Side-chain replacements in a minibinder for biliverdin reductase B

The target is biliverdin reductase B: MEPGRKLVIFGATGRTGRATLELALEEGFEVTVLARDPAAVAEAVRGQDGVIIVLGTGNDLSPTTVMSDGTRTIVEAMKAQGVRKVVACLSAFLLWDLQKVPPRLLPVTEDHIRMYQILRDSGLDCVCVMPPHIAEELPLTRDYSVSVGASGASRVISTRDLGHFLLRCLGTDRYDGQSVYVCQSYAKE

The starting binder is: LKYKLKVLKVIVKEREDGSYEVSIKFETKKGRKFVLRINVKAKFLEQLLENIKKGRPILELKE

Computed backbone of the complex, before any changes:
Amino acid sequence: MEPGRKLVIFGATGRTGRATLELALEEGFEVTVLARDPAAVAEAVRGQDGVIIVLGTGNDLSPTTVMSDGTRTIVEAMKAQGVRKVVACLSAFLLWDLQKVPPRLLPVTEDHIRMYQILRDSGLDCVCVMPPHIAEELPLTRDYSVSVGASGASRVISTRDLGHFLLRCLGTDRYDGQSVYVCQSYAKE
Amino acid sequence: LKYKLKVLKVIVKEREDGSYEVSIKFETKKGRKFVLRINVKAKFLEQLLENIKKGRPILELKE
């Protein structure tokens, strides 16, 4: 970890967010989160070395702007506070043919597209992580594959491996400005 | 959070809008110290503090 160890995680109460938070604390990060207080975004961003966005709607697949609205507020706060590094979790559907998105997932995917556009246009040092299916039951393996700009070989990642990768992105500029797919490695023998 | 971490200190600061920043200082088994800061609305403050005291999942707050 090269720069400072202060980070804010937005969405820390969600499945991926909880896994990311636990890992960040175990690695010695000084972590800020919002618990049921969405109005505190500007204060939460102040003085941070990096921002992680893992916003979601849980099991609610209805039309939504939650992720794009939250991201817009976060980006505005980052610009106002001079915080430049952000690692955001979106969806692999942004790397794939949108006509193949299952209809039930399209409203959430449309909000991810809005979120992506906000991040792309922000001018920040942004990593857009686009995972496939995120599985809560799978363990931390630290054995996952990373592909820039295109999907990889598998269609799943654990919440814990995804959180691990999000944290790794904070310590490098390697993926800045990129769309990054991360997936569990298949069985090794 | 997890039962693997020792809570050293909890600081509660009221913000101007009547919400709170709760800062929790932790220590790992190897003695490394770190801080979790939680911004929370007033109506959830007691629940948050009870979770910390009882070792419950800290961020599980119920209406």
């Amino acid at each position: 970890m090269e720069p400072g160890r202060k980070l804010v995680i937005f969405g820390a109460t969600g499945r991926t967010g909880r896994a990311t938070l636990e890992l960040a604390l175990e690695e010695g990060f000084e972590v800020t989160v919002l618990a049921r207080d969405p109005a505190a975004v500007a204060e939460a961003v102040r003085g941070q070395d990096g921002v992680i966005i893992v916003l979601g709607t849980g099991n609610d697949l209805s039309p939504t702007t939650v992720m794009s609205d939250g991201t817009r507020t976060i980006v505005e706060a980052m610009k106002a506070q001079g915080v430049r590094k952000v690692v955001a979790c979106l969806s692999a559907f942004l790397l794939w043919d949108l006509q193949k998105v299952p209809p039930r997932l399209l409203p959430v995917t449309e909000d991810h597209i809005r979120m992506y556009q906000i991040l792309r246009d922000s001018g920040l040092d942004c990593v857009c992580v686009m995972p496939p299916h995120i599985a809560e039951e799978l363990p931390l393996t630290r054995d996952y594959s990373v592909s820039v700009g295109a999907s990889g070989a598998s269609r799943v990642i654990s919440t814990r491996d995804l959180g691990h990768f999000l944290l790794r992105c904070l310590g490098t500029d390697r993926y800045d400005g990129q769309s990054v797919y991360v997936c569990q490695s298949y069985a090794k023998e | 959070l997890k039962y693997k971490l020792k809570v050293l200190k909890v600081i509660v600061k009221e913000r101007e809008d009547g919400s709170y920043e709760v800062s929790i200082k932790f220590e790992t088994k190897k003695g490394r110290k770190f801080v979790l800061r939680i911004n929370v609305k007033a109506k959830f403050l007691e629940q948050l503090l009870e979770n910390i005291k009882k070792g419950r999942p800290i961020l599980e707050l119920k209406e």

All structures and effects on binding described here come from computational prediction, and none from laboratory measurement.

Q: With the starting binder as the incumbent, how does Val35Tyr + Lys41Gln + Phe44Glu fare?

A: It scores below the incumbent, which stays. Originally, Val35 in the binder's third strand pairs with target Val31 through backbone hydrogen bonding, while binder Lys41 and Phe44 rest against target Asp37 and Arg36, respectively. The variant cannot be placed reliably on the target, so there are no new contacts to compare, and no single replacement can be blamed.

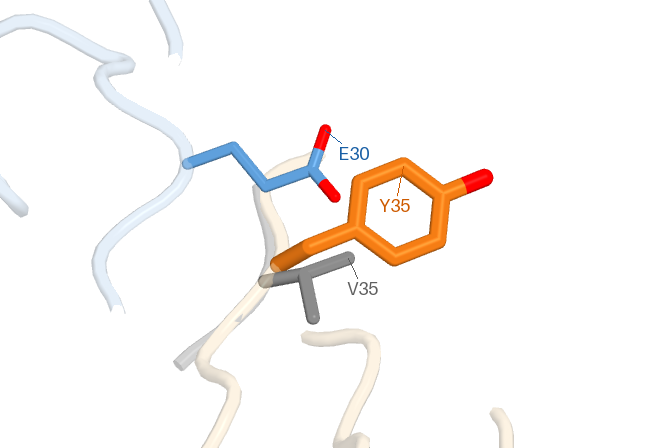
Val35Tyr is shown near target Glu30, with the old side chain in gray, the new one in orange and the target residue in blue. These views use one predicted model apiece and draw its polar contacts as dashes; the text counts only contacts that most of the models share.

Q: What does Phe34Arg do in the binder's third strand?

A: Predicted binding is far stronger, and the variant becomes the incumbent. The phenylalanine lies against target Leu25. The arginine instead hydrogen-bonds to the backbone of target Leu25 and Glu26 and contacts target Gly28. Backbone oxygens are often exposed where a helix gives way to a loop, so this spot may suit a flexible side chain better than a rigid aromatic ring. Elsewhere, binder Arg15 gains a salt bridge with target Glu43.

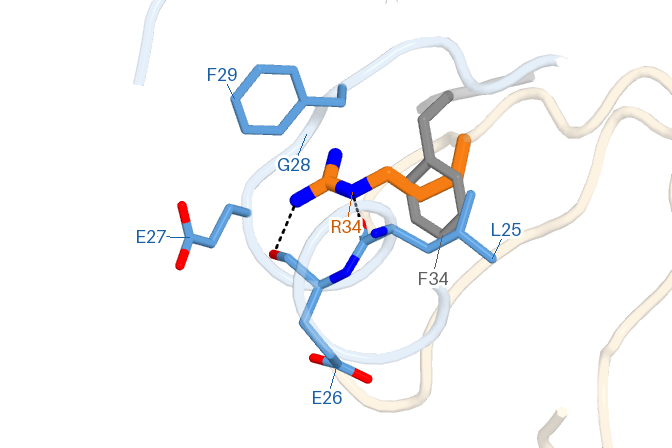
Phe34Arg is shown with the target stretch from Leu25 to Phe29.

Q: How does Asp17Met + Leu36Tyr + Leu61Phe compare?

A: It is far inferior by the score and is dropped. Binder loop position 17 loses its faint contact with target Ala39 and Ala40. In the third strand, Tyr36 keeps the leucine's contacts with target Val31 and Val33 and adds target Leu21 and Leu25. Binder loop residue Phe61 touches target Ala35 and Arg36 but lacks the backbone hydrogen bond that Leu61 makes to Arg36. That loss, or crowding by the larger rings, could be responsible.

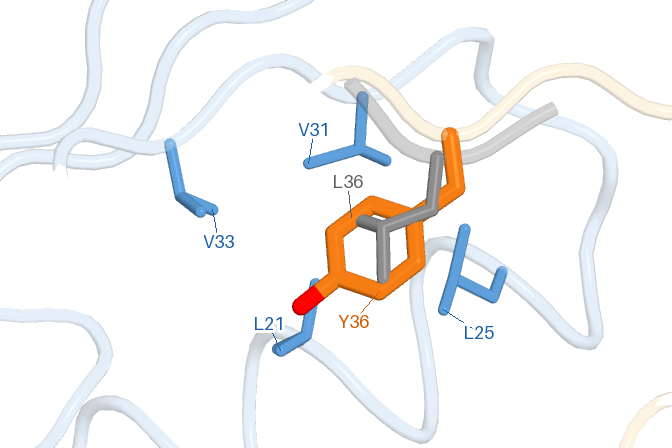
Leu36Tyr is shown among target Leu21, Leu25, Val31 and Val33.

Q: What happens with Lys41Gln on its own?

A: It is predicted to be tolerated, with no clear gain, so the incumbent keeps Lys41. In this binder loop, lysine leans on target Asp37, while glutamine contacts both Asp37 and Arg36. Binder Arg15 also switches its salt bridge from target Glu43 to Asp37. A positive charge at position 41 therefore seems dispensable, which casts suspicion on the other replacements of the first round, although the incumbent has changed since then.

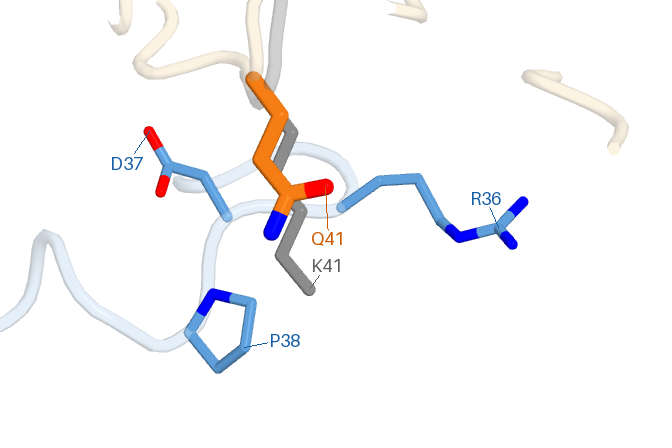
Lys41Gln is shown beside target Arg36, Asp37 and Pro38.

Q: Where does Leu36Ile stand?

A: It scores about level with the incumbent, and Leu36 stays. The side chain's contacts move from Val31 and Val33 on the target's strand to Leu21 and Leu25 on its helix. Both surfaces are hydrophobic and the two side chains are the same size, so this looks like an even trade.

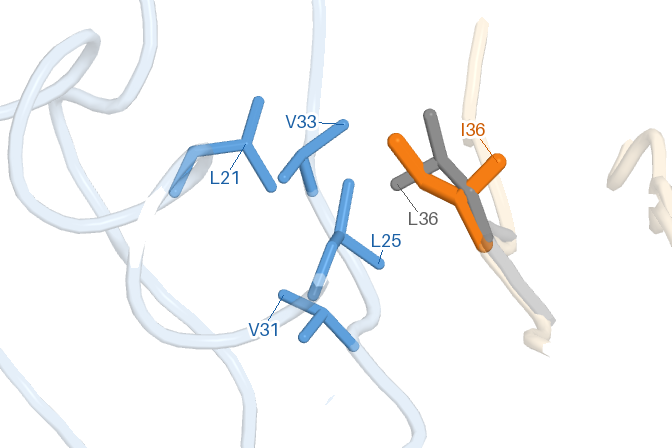
Leu36Ile is shown with target Leu21, Leu25, Val31 and Val33.

Q: What comes of Lys2Asp + Ser19Thr + Leu36Phe?

A: Predicted binding is much weaker, and the incumbent stands. Binder position 2 exchanges a glancing contact with target Glu22 for one with target Arg18, and binder position 19 only grazes target Ala40 either way. Phe36 extends the leucine's contacts to target Leu21 and Leu25, as tyrosine does. Both rounds with a ring at position 36 score poorly, suggesting that it is too bulky despite touching more of the target, though neither round isolates it.

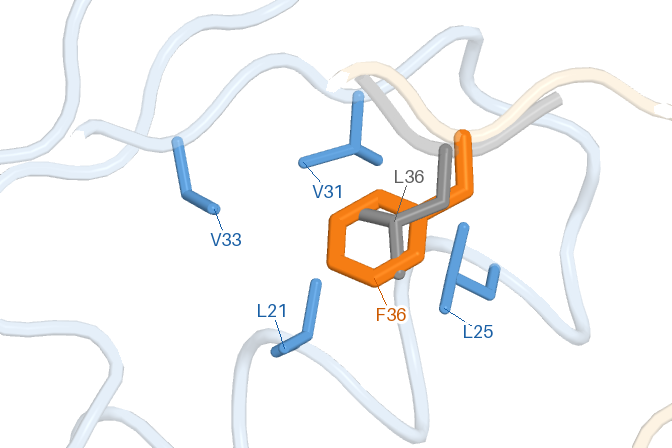
Leu36Phe is shown among target Leu21, Leu25, Val31 and Val33.

Q: What is the effect of Lys2Ser + Phe26His + Asn39Phe?

A: The combination is predicted to be advantageous and becomes the incumbent. Binder Phe39 preserves the asparagine's backbone pairing with target Val33 and Ala35 and its contact with target Leu34, and it also reaches target Thr32, Ala40, Glu43 and Ala44. Binder position 2 still just brushes target Glu22, while His26, in the second strand, largely gives up the phenylalanine's contact with target Leu25. The binder shifts, bringing its Tyr3 against target Leu25 and Glu26. A ring covering the surface between the target's strand and helix plausibly helps, but the credit belongs to the whole set.

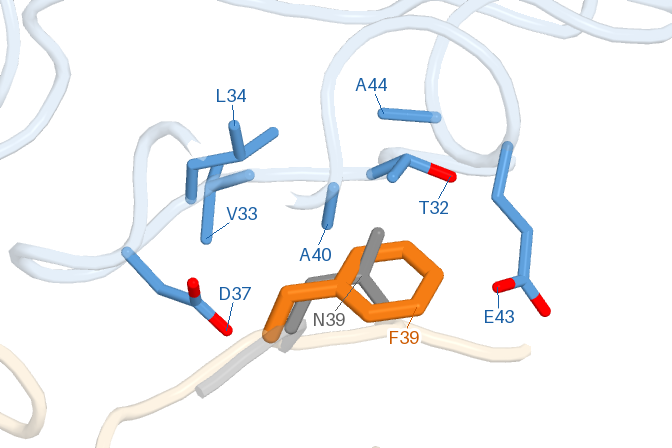
Asn39Phe is shown with target Thr32, Val33, Leu34, Asp37, Ala40, Glu43 and Ala44.

Q: How does Leu1Met do at the binder's amino terminus?

A: Predicted binding is essentially unchanged, so Leu1 remains. Leucine skims target Glu22 and Arg160, and methionine skims only Glu22. Binder Leu5 gains contact with target Leu25, to no evident benefit. The terminus is probably too loosely engaged for this exchange to matter.

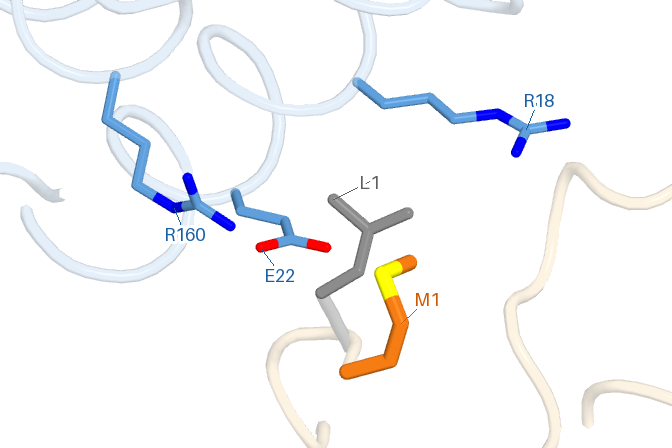
Leu1Met is shown near target Arg18, Glu22 and Arg160.

Q: What follows from Arg15Gln + Arg34Leu + Val35Trp?

A: The set is predicted to be tolerated but is not carried forward. Binder Gln15 loses the arginine's salt bridge to target Glu43. Binder Leu34 still lies against target Gly28 and Glu30, without the arginine's hydrogen bond to the Gly28 backbone. Binder Trp35 retains the valine's backbone bonds and adds packing against target Glu30. That packing may offset the losses, or the arginines' polar contacts may count for little. If the latter, the gain from Phe34Arg could owe much to removing phenylalanine.

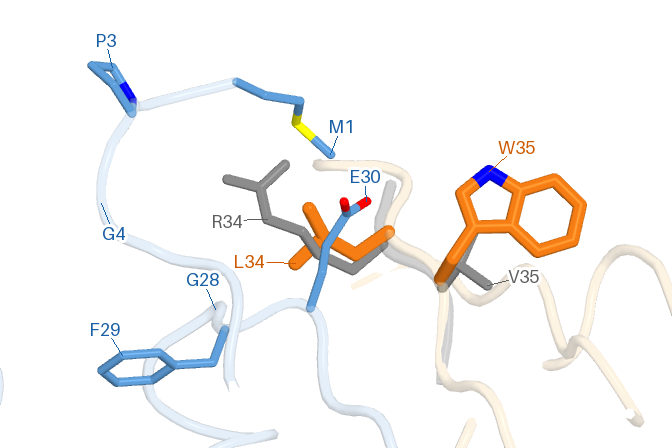
Arg34Leu and Val35Trp are shown with target Met1, Pro3, Gly4, Gly28, Phe29 and Glu30.

Q: How does Glu16Lys + Val35Thr + Glu60Asp fare?

A: It is neither superior nor inferior by the score, and the incumbent holds. Binder loop position 16 has no lasting target contact with either charge. Thr35 hydrogen-bonds to target Glu30 and Val31 through its backbone, just as valine does. Binder position 60 comes into slight contact with target Arg18, to which binder Leu59 gains a backbone hydrogen bond, but these additions appear to matter little.

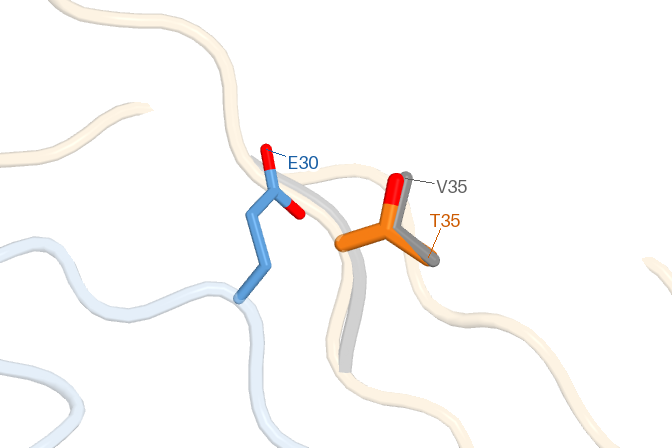
Val35Thr is shown beside target Glu30.

Q: What does Lys43Glu do in the binder's helix?

A: It leaves predicted binding about the same and is not kept. Neither side chain makes a persistent contact with the target, which probably explains why reversing the charge has so little effect.

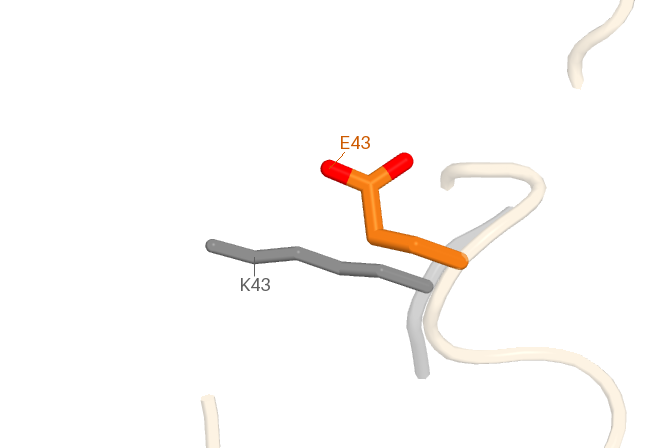
Lys43Glu is shown with no target residue near enough to draw.

Q: Where does Val35Thr + Lys41Pro + Glu63Asn stand?

A: It scores above the incumbent and takes its place. Binder Lys41 by now only grazes the target from Ala35 to Pro38, whereas Pro41 settles against target Arg36 and Pro38. At the binder's tail, Asn63 makes a hydrogen bond to target Arg36 in place of a salt bridge. Binder Thr35 keeps the same backbone bonds as valine. Proline restricts backbone motion and may hold the loop in a shape that fits the target, though this round cannot separate its effect from the others.

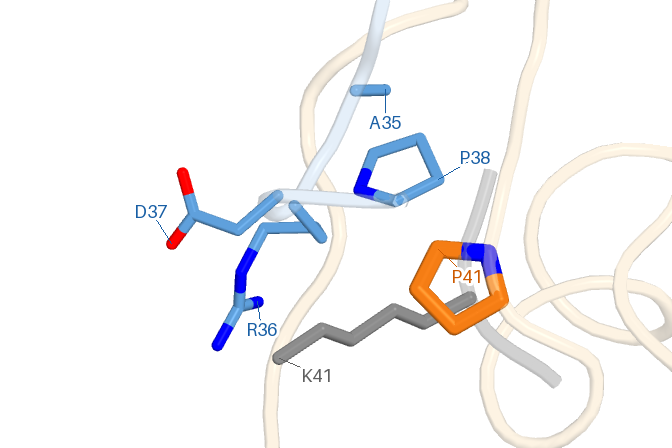
Lys41Pro is shown with target Ala35, Arg36, Asp37 and Pro38.

Q: What happens with Arg15Lys in the binder's first strand?

A: The replacement is predicted to be tolerated, and Arg15 stays. Lysine preserves the salt bridge to target Glu43 but not the packing against target Ala40. Binder Val40 gains contact with target Ala35, and binder Pro41 trades target Pro38 for Asp37. Either positive side chain seems to serve here.

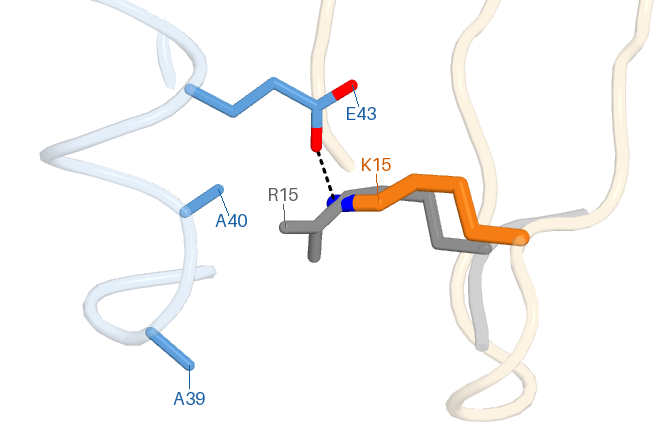
Arg15Lys is shown near target Ala39, Ala40 and Glu43.

Q: How does Tyr3Leu + Leu36Lys + Phe39Val compare?

A: It is predicted to be severely damaging and is discarded. The binder sits differently on the target. Its Tyr3 rests on target Glu22 and Leu25, whereas Leu3 hardly reaches target Glu26. Binder Lys36 keeps contact with target Leu25 but loses Val31. Of the phenylalanine's broad packing, binder Val39 retains only target Thr32, and its backbone partners slip from target Val33 and Ala35 to Val31 and Val33. Smaller side chains and a charge on a hydrophobic patch may together unsettle the alignment of the strands.

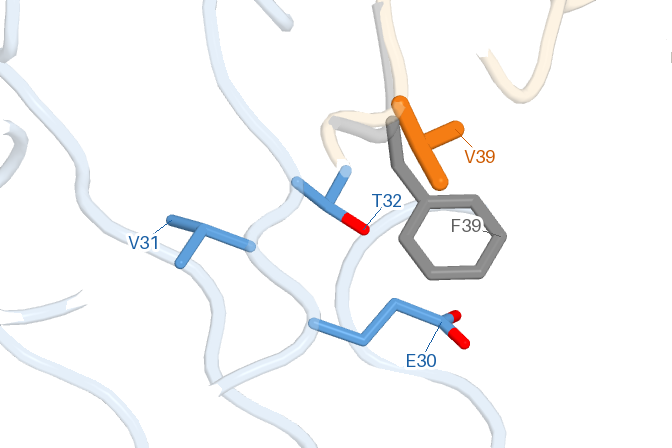
Phe39Val is shown with target Glu30, Val31 and Thr32, with the old binder laid onto the new pose.

Q: What comes of Thr35Leu?

A: It scores on a par with the incumbent, which keeps Thr35. Both residues hydrogen-bond to target Glu30 and Val31 through the backbone, so the side chain's polarity probably has little bearing on the interface.

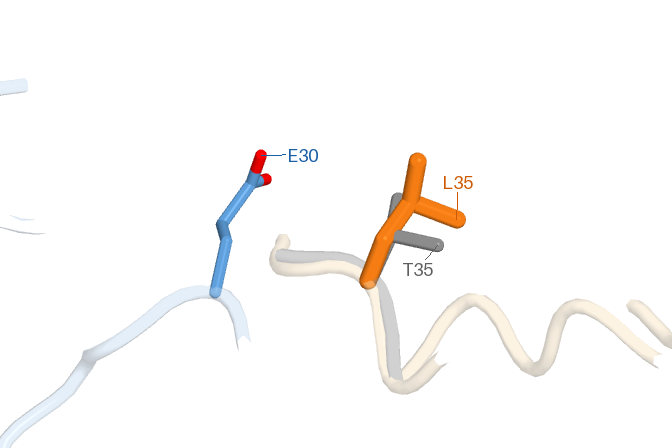
Thr35Leu is shown next to target Glu30.

Q: What is the effect of Phe44Tyr in the binder's helix?

A: Predicted binding hardly moves, and Phe44 is retained. Both rings lie against target Arg36. An aromatic face generally suits arginine's flat, charged end, and the added hydroxyl brings no new contact.

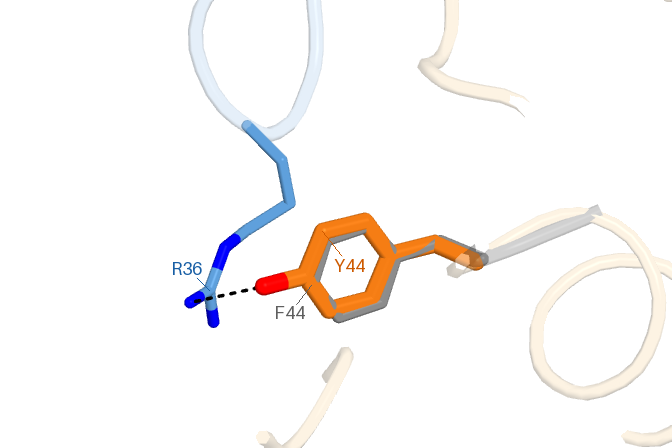
Phe44Tyr is shown beside target Arg36.

The best design overall carries Lys2Ser + Phe26His + Phe34Arg + Val35Thr + Asn39Phe + Lys41Pro + Glu63Asn. It scores far above the starting binder, and its interface is predicted with confidence.

Its sequence is: LSYKLKVLKVIVKEREDGSYEVSIKHETKKGRKRTLRIFVPAKFLEQLLENIKKGRPILELKN

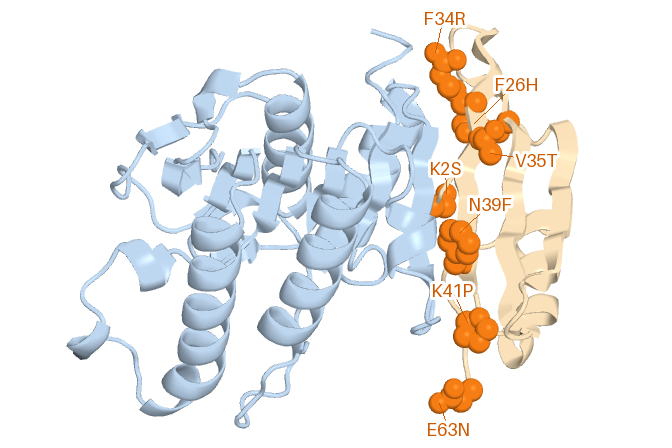
The whole final complex is shown with the target in pale blue, the binder in pale orange and the side chains that differ from the start as orange spheres.

The predictions favor a binder whose third strand pairs with target Val31, Val33 and Ala35 through the backbone of positions 35, 37 and 39. Along that strand, the clearest preference is for arginine over phenylalanine at 34, although leucine is tolerated there in combination. Position 35 accepts varied side chains. Position 36 favors leucine or isoleucine for the hydrophobic patch around target Leu25 and Val31, and position 39 appears to suit a phenylalanine spanning the target's strand and helix.

Beyond the strand, the favored design surrounds target Arg36 with proline at binder position 41, an aromatic ring at 44, leucine at 61 and asparagine at 63. Binder Tyr3 and Leu5 cover target Leu25, binder Leu59 meets target Ala12, Thr13 and Val33, and either arginine or lysine at binder position 15 pairs with target Glu43.

The predictions argue against phenylalanine at binder position 34. On the less direct evidence of combined replacements, they also argue against a ring or a positive charge at 36, against shrinking Tyr3 or Phe39, and against putting glutamate at 44 or phenylalanine at 61.